Designing a minibinder against an ARMT1-like damage-control phosphatase domain

This site poses a problem of mixed chemistry: greasy side chains on helices and strands lie among charged and polar ones. A binder has to cover the former without stranding the latter away from water. The target is the damage-control phosphatase ARMT1-like metal-binding domain-containing protein from Erysipelotrichales, possibly one domain of it, and the binder has 63 residues and three helices.

Target sequence: MSINASYHRRQIAAVLYLCDNCGEIVLDKLLILQLQKHFPHLQITVMVRGGEVLNDATMRDVRQIHLDEVCPCTSSQVPLAGCDLRHIGEDARALLASSDMIIAKGQANFESLYGCGLPIYYLLLCKCDYFCEQFRMHHLKGIFAYEKTLEISSAK

Starting binder: MSEEEIEMYIQANFQIMSEDPEIAKQSRDYKSSPDPDEAYEEIKRRYDAKFEKLLEKYERRAR

Predicted starting complex, target first:
Amino acid sequence: MSINASYHRRQIAAVLYLCDNCGEIVLDKLLILQLQKHFPHLQITVMVRGGEVLNDATMRDVRQIHLDEVCPCTSSQVPLAGCDLRHIGEDARALLASSDMIIAKGQANFESLYGCGLPIYYLLLCKCDYFCEQFRMHHLKGIFAYEKTLEISSAK
Amino acid sequence: MSEEEIEMYIQANFQIMSEDPEIAKQSRDYKSSPDPDEAYEEIKRRYDAKFEKLLEKYERRAR
């Protein structure tokens, strides 16, 4: 019944889940399973790195925990940390641009995507003192932030 | 489907990770367990129980 001139862009069908390191991929899968259970119409796609970099998740990790049996899985097409729109493969970039919601795990994805204007929800654990100090958080506290409303104060 | 409902689920995951750091540690270390399949199932059982508890709490606050 809602008549919206702009459609508000709050209707969610396509969700892209950007993994970070392989140590988190089990929890990534568990969240995805919960989303599928409660929103069975969502089209969730997982994106991992396109090759080995640091301890970041790749398709090897996806197959190891059978995440590819739960939902479509693809890669950034490059062996680089983060998900920099200028450096990832064309198919990966197109997928980010066409998604209704993007869930981005970890600091590298945050640093490479922040400011891009896409509908991204950032989830990262604050593991270093720098981030804990910036956001007045205790060690192991996390940051949950939305790109379109996110504003990081850089006074001075 | 409401973006706000999906946000609740993302927020629940964040709250679990913040309030139960052992789940995050077990998720990192499950591959080095003597039985990784059992380790995964234990993590899943614990995660799902906390998730359901949070969802009930959120639904009660919504109405």
């Amino acid at each position: 019944m809602s008549i919206n001139a702009s459609y508000h862009r709050r209707q969610i069908a396509a969700v892209l889940y950007l993994c970070d390191n392989c140590g988190e991929i089990v929890l990534d899968k568990l969240l995805i399973l919960q989303l599928q259970k409660h929103f069975p119409h969502l089209q969730i796609t997982v994106m991992v790195r396109g090759g080995e970099v640091l301890n970041d998740a790749t398709m090897r990790d996806v197959r190891q925990i059978h995440l590819d049996e739960v939902c479509p899985c693809t890669s950034s097409q490059v062996p680089l940390a983060g998900c920099d729109l200028r450096h990832i493969g064309e198919d990966a970039r197109a997928l980010l641009a066409s998604s209704d919601m993007i869930i981005a795990k970890g600091q590298a994805n945050f640093e490479s995507l922040y400011g891009c204007g896409l509908p991204i929800y950032y989830l990262l654990l604050c593991k270093c003192d720098y981030f804990c100090e910036q956001f007045r958080m205790h060690h192991l506290k996390g940051i949950f932030a939305y790109e379109k409303t996110l504003e990081i104060s850089s006074a001075k | 489907m409401s973006e706000e409902e999906i946000e609740m689920y993302i927020q629940a995951n964040f709250q679990i990770m913040s309030e139960d750091p052992e789940i995050a540690k077990q998720s990192r270390d499950y591959k080095s367990s003597p039985d990784p399949d059992e380790a995964y199932e234990e993590i899943k059982r614990r995660y799902d129980a906390k998730f359901e508890k949070l969802l009930e709490k959120y639904e009660r606050r919504a109405r």

Nothing here is measured in a laboratory; both the structures and the effect of each change are computed. Each variant is built on and compared with the reference, the best design so far, which stays in place unless a variant improves on it. Substitutions are always in the binder, and target residues are marked as such.

Problem. Binder E3 rests against target I12, M101 and Y121, hydrogen bonding to the last, while binder E52 forms a salt bridge with target K37. Does E3→D + E52→I weaken or strengthen predicted binding?

Solution. Neither; it holds steady. The shorter D3 reaches only target I12, and the salt bridge disappears, so neither polar link seems essential.

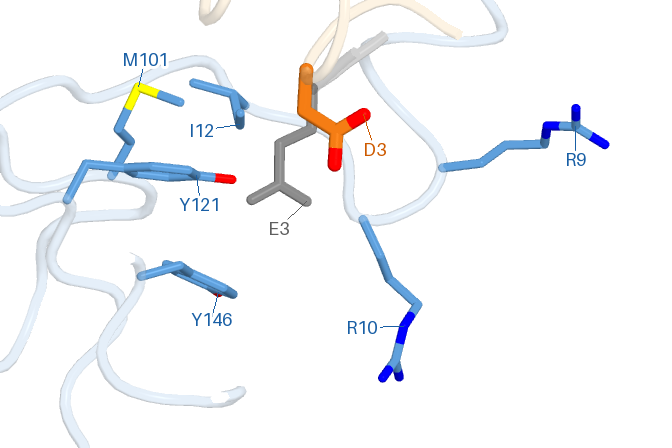
E3→D near target I12, M101 and Y121, with the old side chain gray, the new one orange and target residues blue. Each close-up shows one of several predicted models, with close polar atoms joined by dashes; the discussion ignores those that don't recur across predictions.

Problem. Binder E3 has those same partners, and binder K44 lies against target L30. Would swapping the reference for E3→W + K44→L improve binding?

Solution. No, a large setback is predicted. W3 meets target M101 and Y121 without the hydrogen bond, and L44 keeps target L30. Binder I6, F14 and F51 each lose a partner, hinting at disturbed packing, but neither substitution can be blamed alone.

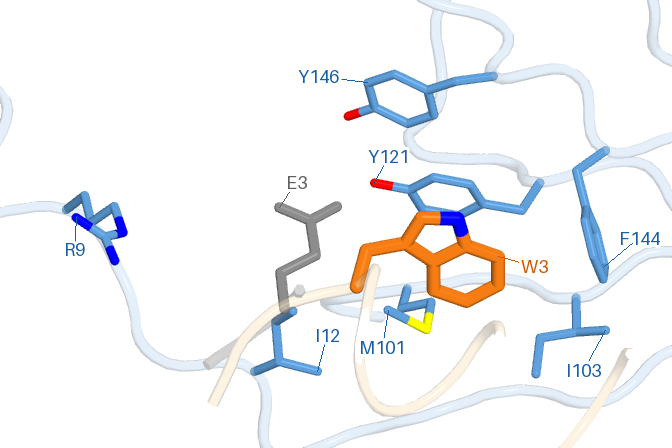
E3→W near target I12, M101 and Y121.

Problem. Binder E4 has no steady partner, whereas I6 nestles among target I12, F39, L42 and M101. Predict the consequence of E4→L + I6→V for target engagement.

Solution. Probably no change. L4 stays free, and V6 touches target M101 and F144. This greasy patch apparently accepts a smaller aliphatic group.

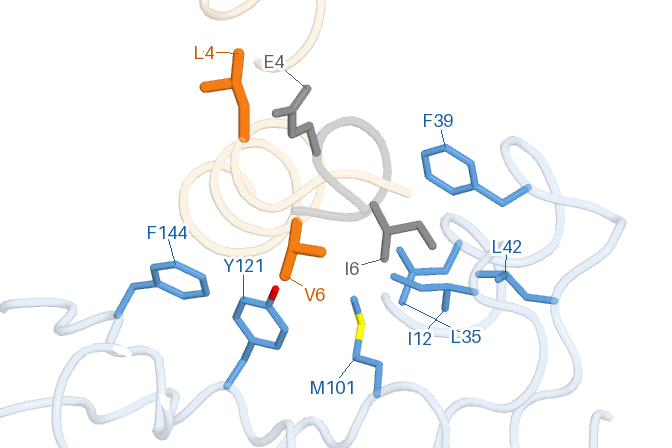
E4→L + I6→V with target I12, F39, M101 and F144.

Problem. Binder E5 leans on target F39, and R28, in the binder's second helix, on target G23. Does E5→Q + R28→E weaken the interaction?

Solution. No, the modelled interaction is essentially unaffected. Both contacts survive, which suggests that neither depends on charge.

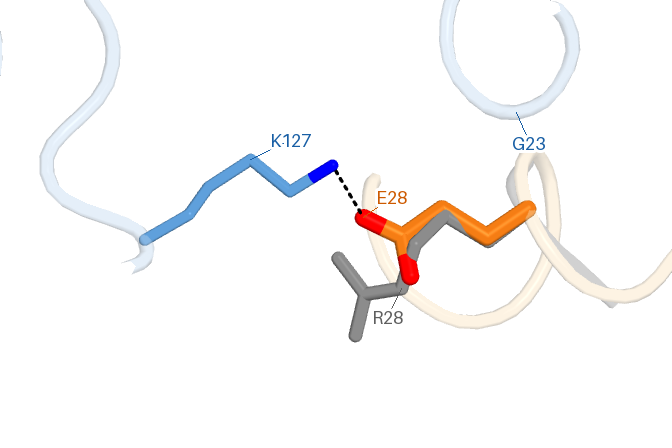
R28→E near target G23 and K127.

Problem. Binder E5 touches target F39, and the small S27 sits against target V26 and L27. Is E5→F + S27→W worse at binding than the reference?

Solution. Yes, it is predicted to be worse. F5 keeps target F39, but W27 trades its partners for target G23, bonding to its backbone, while binder R28 loses that neighbor. Tryptophan may be too bulky here, though it is not tested alone.

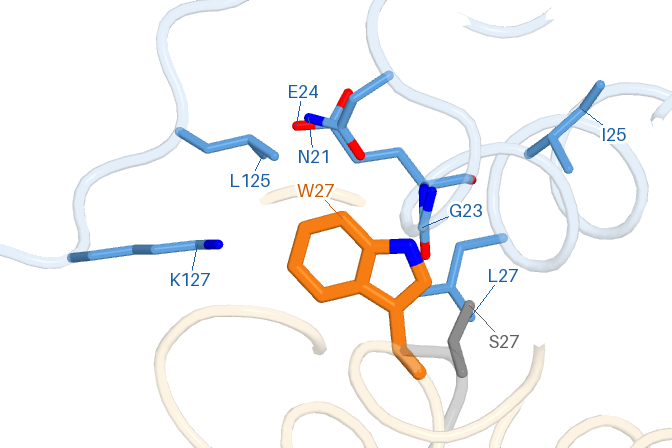
S27→W near target G23, E24 and L27.

Problem. In the binder's third helix, Y40 covers target V26, K29 and L30 and hydrogen bonds to that lysine, while D48 bonds to target Q34. Does Y40→N + D48→T weaken or strengthen binding?

Solution. Neither, in the prediction. N40 retains only target V26, and T48 just grazes target Q34. New contacts, including a hydrogen bond from binder N13 to the backbone of target L27, may compensate.

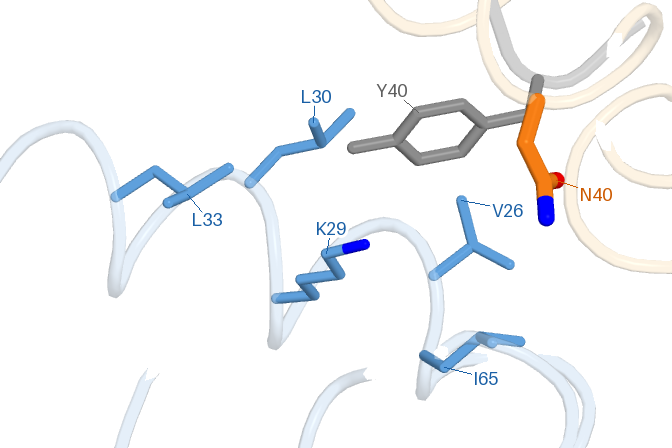
Y40→N near target V26, K29 and L30.

Problem. Binder S2 brushes target R10, and E3 meets target I12, M101 and Y121. Would adopting S2→P + E3→F improve binding?

Solution. No, the computed change is lateral. P2 skims target H8, and F3 lies against target M101 and Y121. An aromatic ring at position 3 therefore need not be harmful.

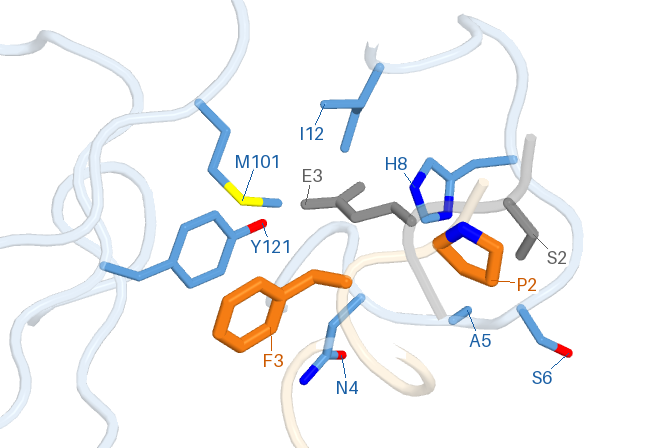
S2→P + E3→F with target H8, M101 and Y121.

Problem. In the binder's first helix, F14 lies along target strand residues G142, I143 and F144, and S18 scarcely reaches target G142. What should F14→L + S18→A do to engagement?

Solution. Stronger engagement is predicted, and this variant becomes the reference. L14 keeps those partners and adds target A155, A18 lightly touches target L125, L140 and G142, and binder Q11 gains target F144. Compact nonpolar groups may settle better against the strand, though the credit belongs to the pair.

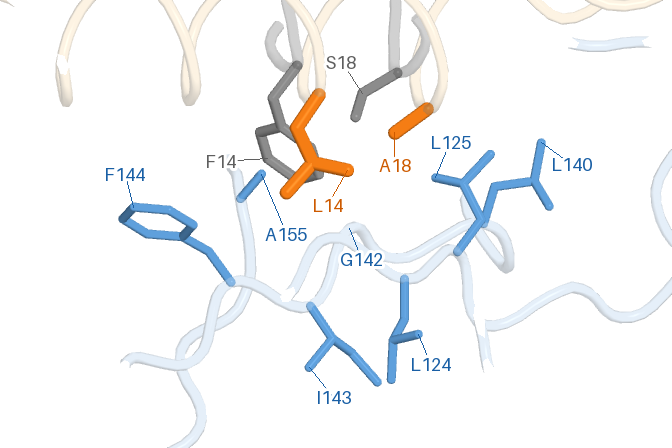
F14→L + S18→A with target L125, G142, F144 and A155.

Problem. Binder S2 now has no steady contact, while Y30 rests on target V26 and I65. Does S2→N + Y30→D weaken the interaction?

Solution. Yes, the predicted interaction is much weaker. Neither new residue holds a target contact. The likelier cause is position 30, where a short, charged side chain replaces a ring that covered hydrophobic surface.

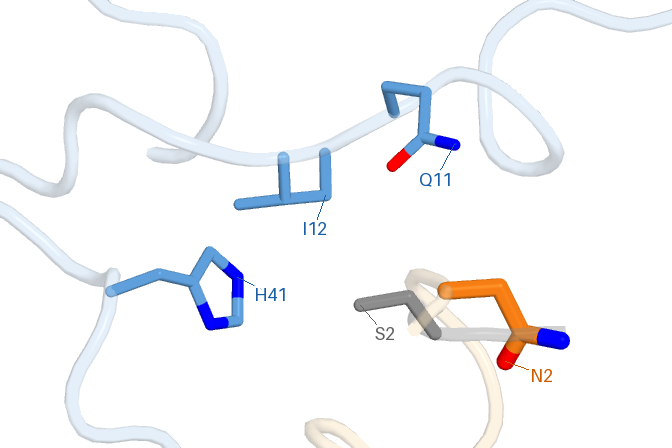
S2→N with target Q11, I12 and H41.

Problem. Binder E3 contacts target I12, M101 and Y121, E5 touches target F39, and N13 touches target L31. Is E3→F + E5→M + N13→Y worse at binding than the reference?

Solution. No, they are comparable in the model. F3 adds target F144, M5 keeps its partner, and Y13 adds target L27, L123 and K105, hydrogen bonding to the lysine. Binder E7 and Q11 lose contacts, which may cancel the gains.

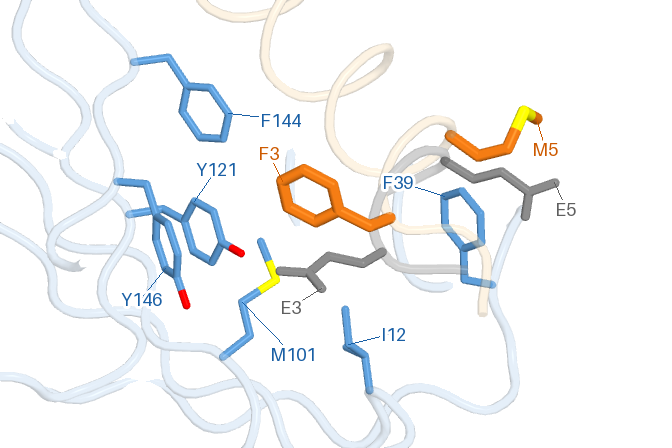
E3→F + E5→M with target F39, Y121 and F144.

Problem. Binder I6 sits among target I12, F39, L42 and M101, and I43 only skims target V26, L27 and L30. Does I6→L + I43→L weaken or strengthen binding?

Solution. Neither; predicted binding is steady. L6 meets target L35 and M101, and L43 settles onto target V26 and L30. Leucine preserves size and greasiness, and seems merely to redistribute the packing.

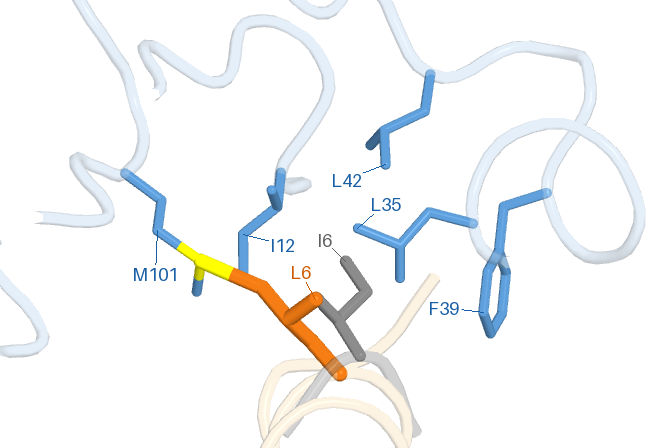
I6→L near target I12, L35 and M101.

Problem. Binder M17 reaches target E24, L27, K105 and L125, and F51 covers target L31 and Q34. Would replacing the reference with M17→F + F51→I improve binding?

Solution. No, it is a predicted setback. F17 loses target K105 and L125, and I51 loses target L31. A rigid phenyl ring may not follow methionine's path, and isoleucine may fall short; either could account for the decline.

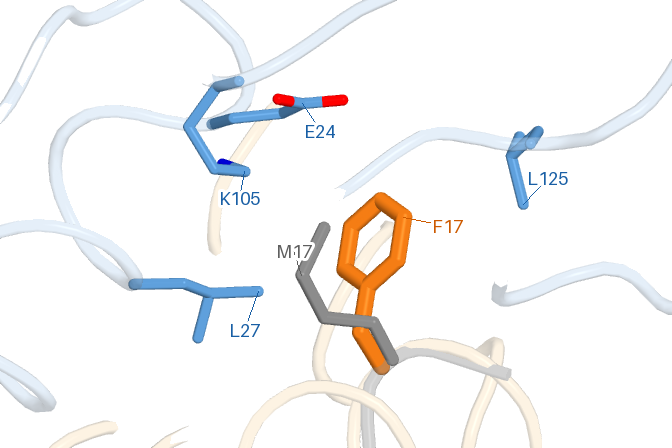
M17→F near target E24, L27, K105 and L125.

Problem. Binder Q11 touches target F144, I23 grazes target L27, and F51 meets target L31 and Q34. Predict the effect of Q11→Y + I23→F + F51→Y on engagement.

Solution. Probably weaker engagement. Y11 and Y51 keep the old partners, and F23 presses more fully on target L27, while binder Y9 loses target L35. These contacts do not clearly explain the result.

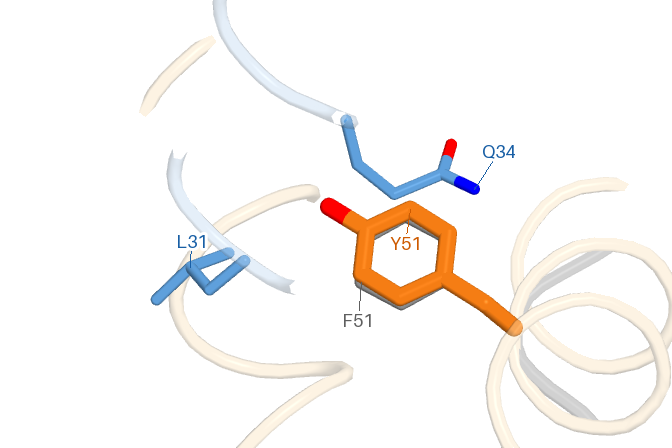
F51→Y beside target L31 and Q34.

Problem. Binder E19 lies against target K156, and I43 is in faint contact with target V26, L27 and L30. Does E19→F + I43→V weaken the interaction?

Solution. No, it is expected to be essentially unaffected. F19 adds target A155, while V43 just brushes target L30. Neither original side chain appears to bear much load.

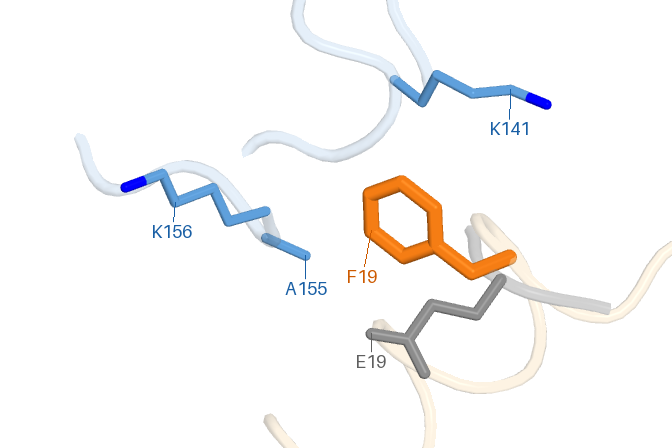
E19→F near target K141, A155 and K156.

Problem. Binder M1 has no steady partner in the reference, and Q11 rests on target F144. Is M1→P + Q11→K worse at binding?

Solution. No, it is predicted to be better, and both substitutions are carried forward. P1 tucks against target F39 and L42, and K11 keeps target F144. Backbone hydrogen bonds now join binder P1 to target I12 and binder E3 to target R10. Proline's rigidity may organize this end of the chain, although the lysine could also contribute.

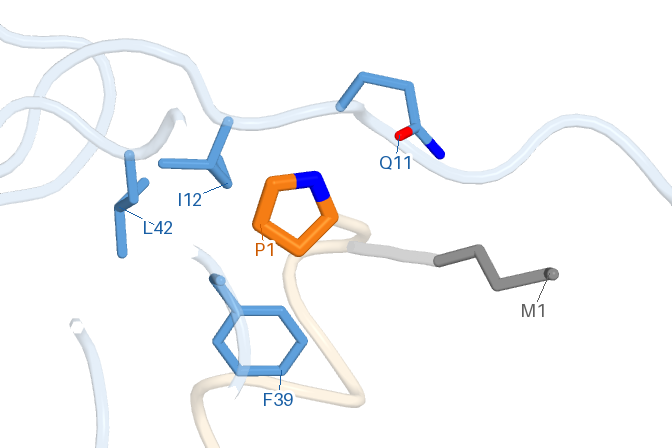
M1→P near target I12, F39 and L42, with the old binder laid onto the new pose.

Problem. Binder N13 touches target L31, A24 grazes target L27, and K31 hydrogen bonds to target Q64. Does N13→H + A24→V + K31→F weaken or strengthen binding?

Solution. It strengthens predicted binding, making this the new reference. F31 fits among target C22, I25, D61, Q64 and I65, H13 adds target L27, and V24 makes only light contact. Binder R28 also gains a backbone hydrogen bond to target G23. Burying the phenyl ring is a plausible cause, but no variant isolates it.

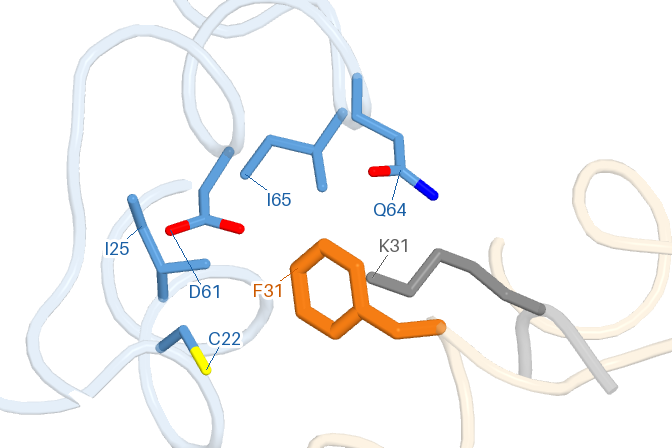
K31→F with target C22, I25, D61, Q64 and I65.

Problem. Binder P1 holds target I12, F39 and L42, R28 bonds to target G23 near the like-charged target K127, and I43 touches target V26. Would switching to P1→N + R28→L + I43→Y improve binding?

Solution. No, the model gives a setback. N1 lets go of the target and L28 barely reaches it, although Y43 adds target L27 and L30. Losing the backbone hydrogen bonds from binder positions 1, 3 and 28 probably outweighs the new packing.

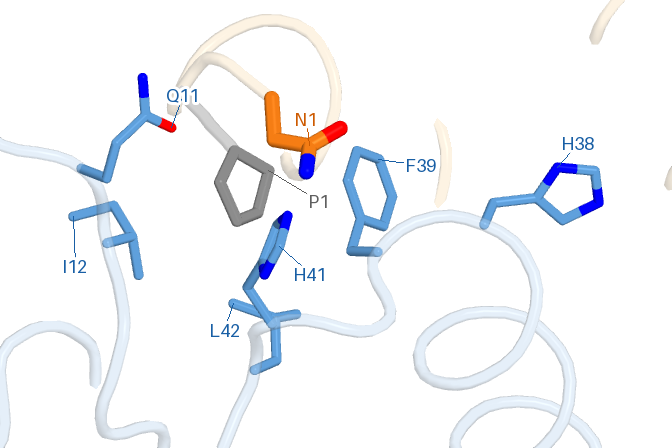
P1→N with target I12, F39 and L42.

Problem. Binder Y9 lies against target Q34, L35, H38 and F39, and M17 against target E24, L27 and L125. What does Y9→F + M17→W mean for engagement?

Solution. Probably no change. F9 keeps every partner, suggesting that the hydroxyl is dispensable. W17 meets target E24, K105, L123, L124 and L125. Unlike phenylalanine at this position, it still reaches the target's strands, which may be why it is tolerated.

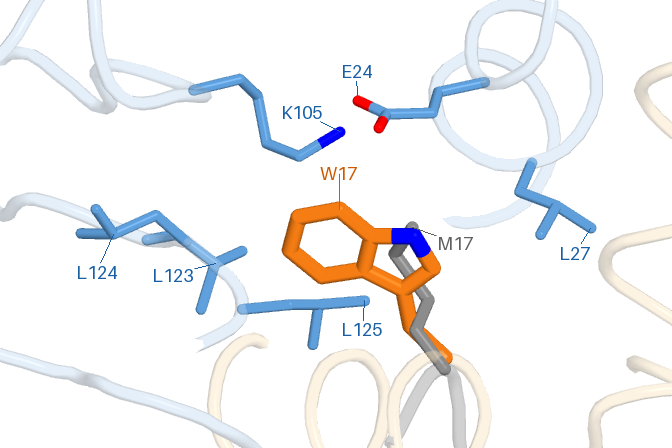
M17→W near target E24, K105, L123 and L125.

The best design overall carries M1→P + Q11→K + N13→H + F14→L + S18→A + A24→V + K31→F. It is predicted to bind far better than the start, and its interface is modelled with confidence.

Final binder: PSEEEIEMYIKAHLQIMAEDPEIVKQSRDYFSSPDPDEAYEEIKRRYDAKFEKLLEKYERRAR

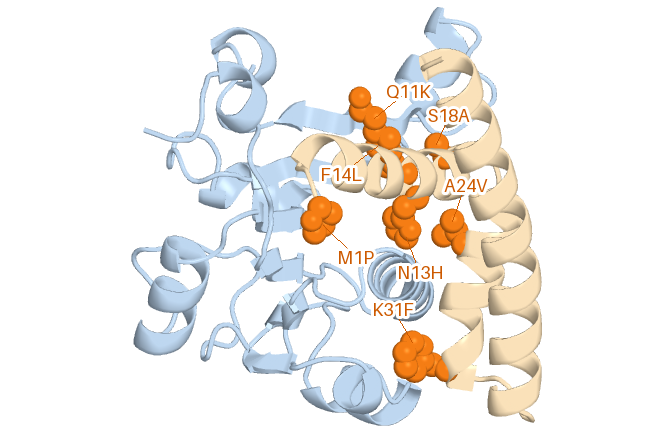
The final complex, with the target pale blue, the binder pale orange and side chains that differ from the start as orange spheres.

The predictions favor a broad nonpolar face secured by backbone hydrogen bonds, although all substitutions come in groups, so single-position preferences are inferences. At the binder's tip they favor proline against target F39 and L42. Along the first helix, they favor an aliphatic group at 6, a ring at 9, and leucine at 14 with alanine at 18. Binder I10, never varied, also lies on the target's strands, and position 17 does best with methionine or tryptophan reaching target L125.

In the second helix, the predictions favor rings at 30 and 31, covering target I25, V26 and I65. In the third, they favor keeping phenylalanine at 51 over target L31. Several side-chain hydrogen bonds and the salt bridge to target K37 look negotiable, and extra contacts alone promise no gain. The changes to avoid are those seen in poorer variants, notably aspartate at 30, tryptophan at 27, tryptophan at 3 paired with leucine at 44, and combinations that undo the backbone bonds to target R10, I12 and G23.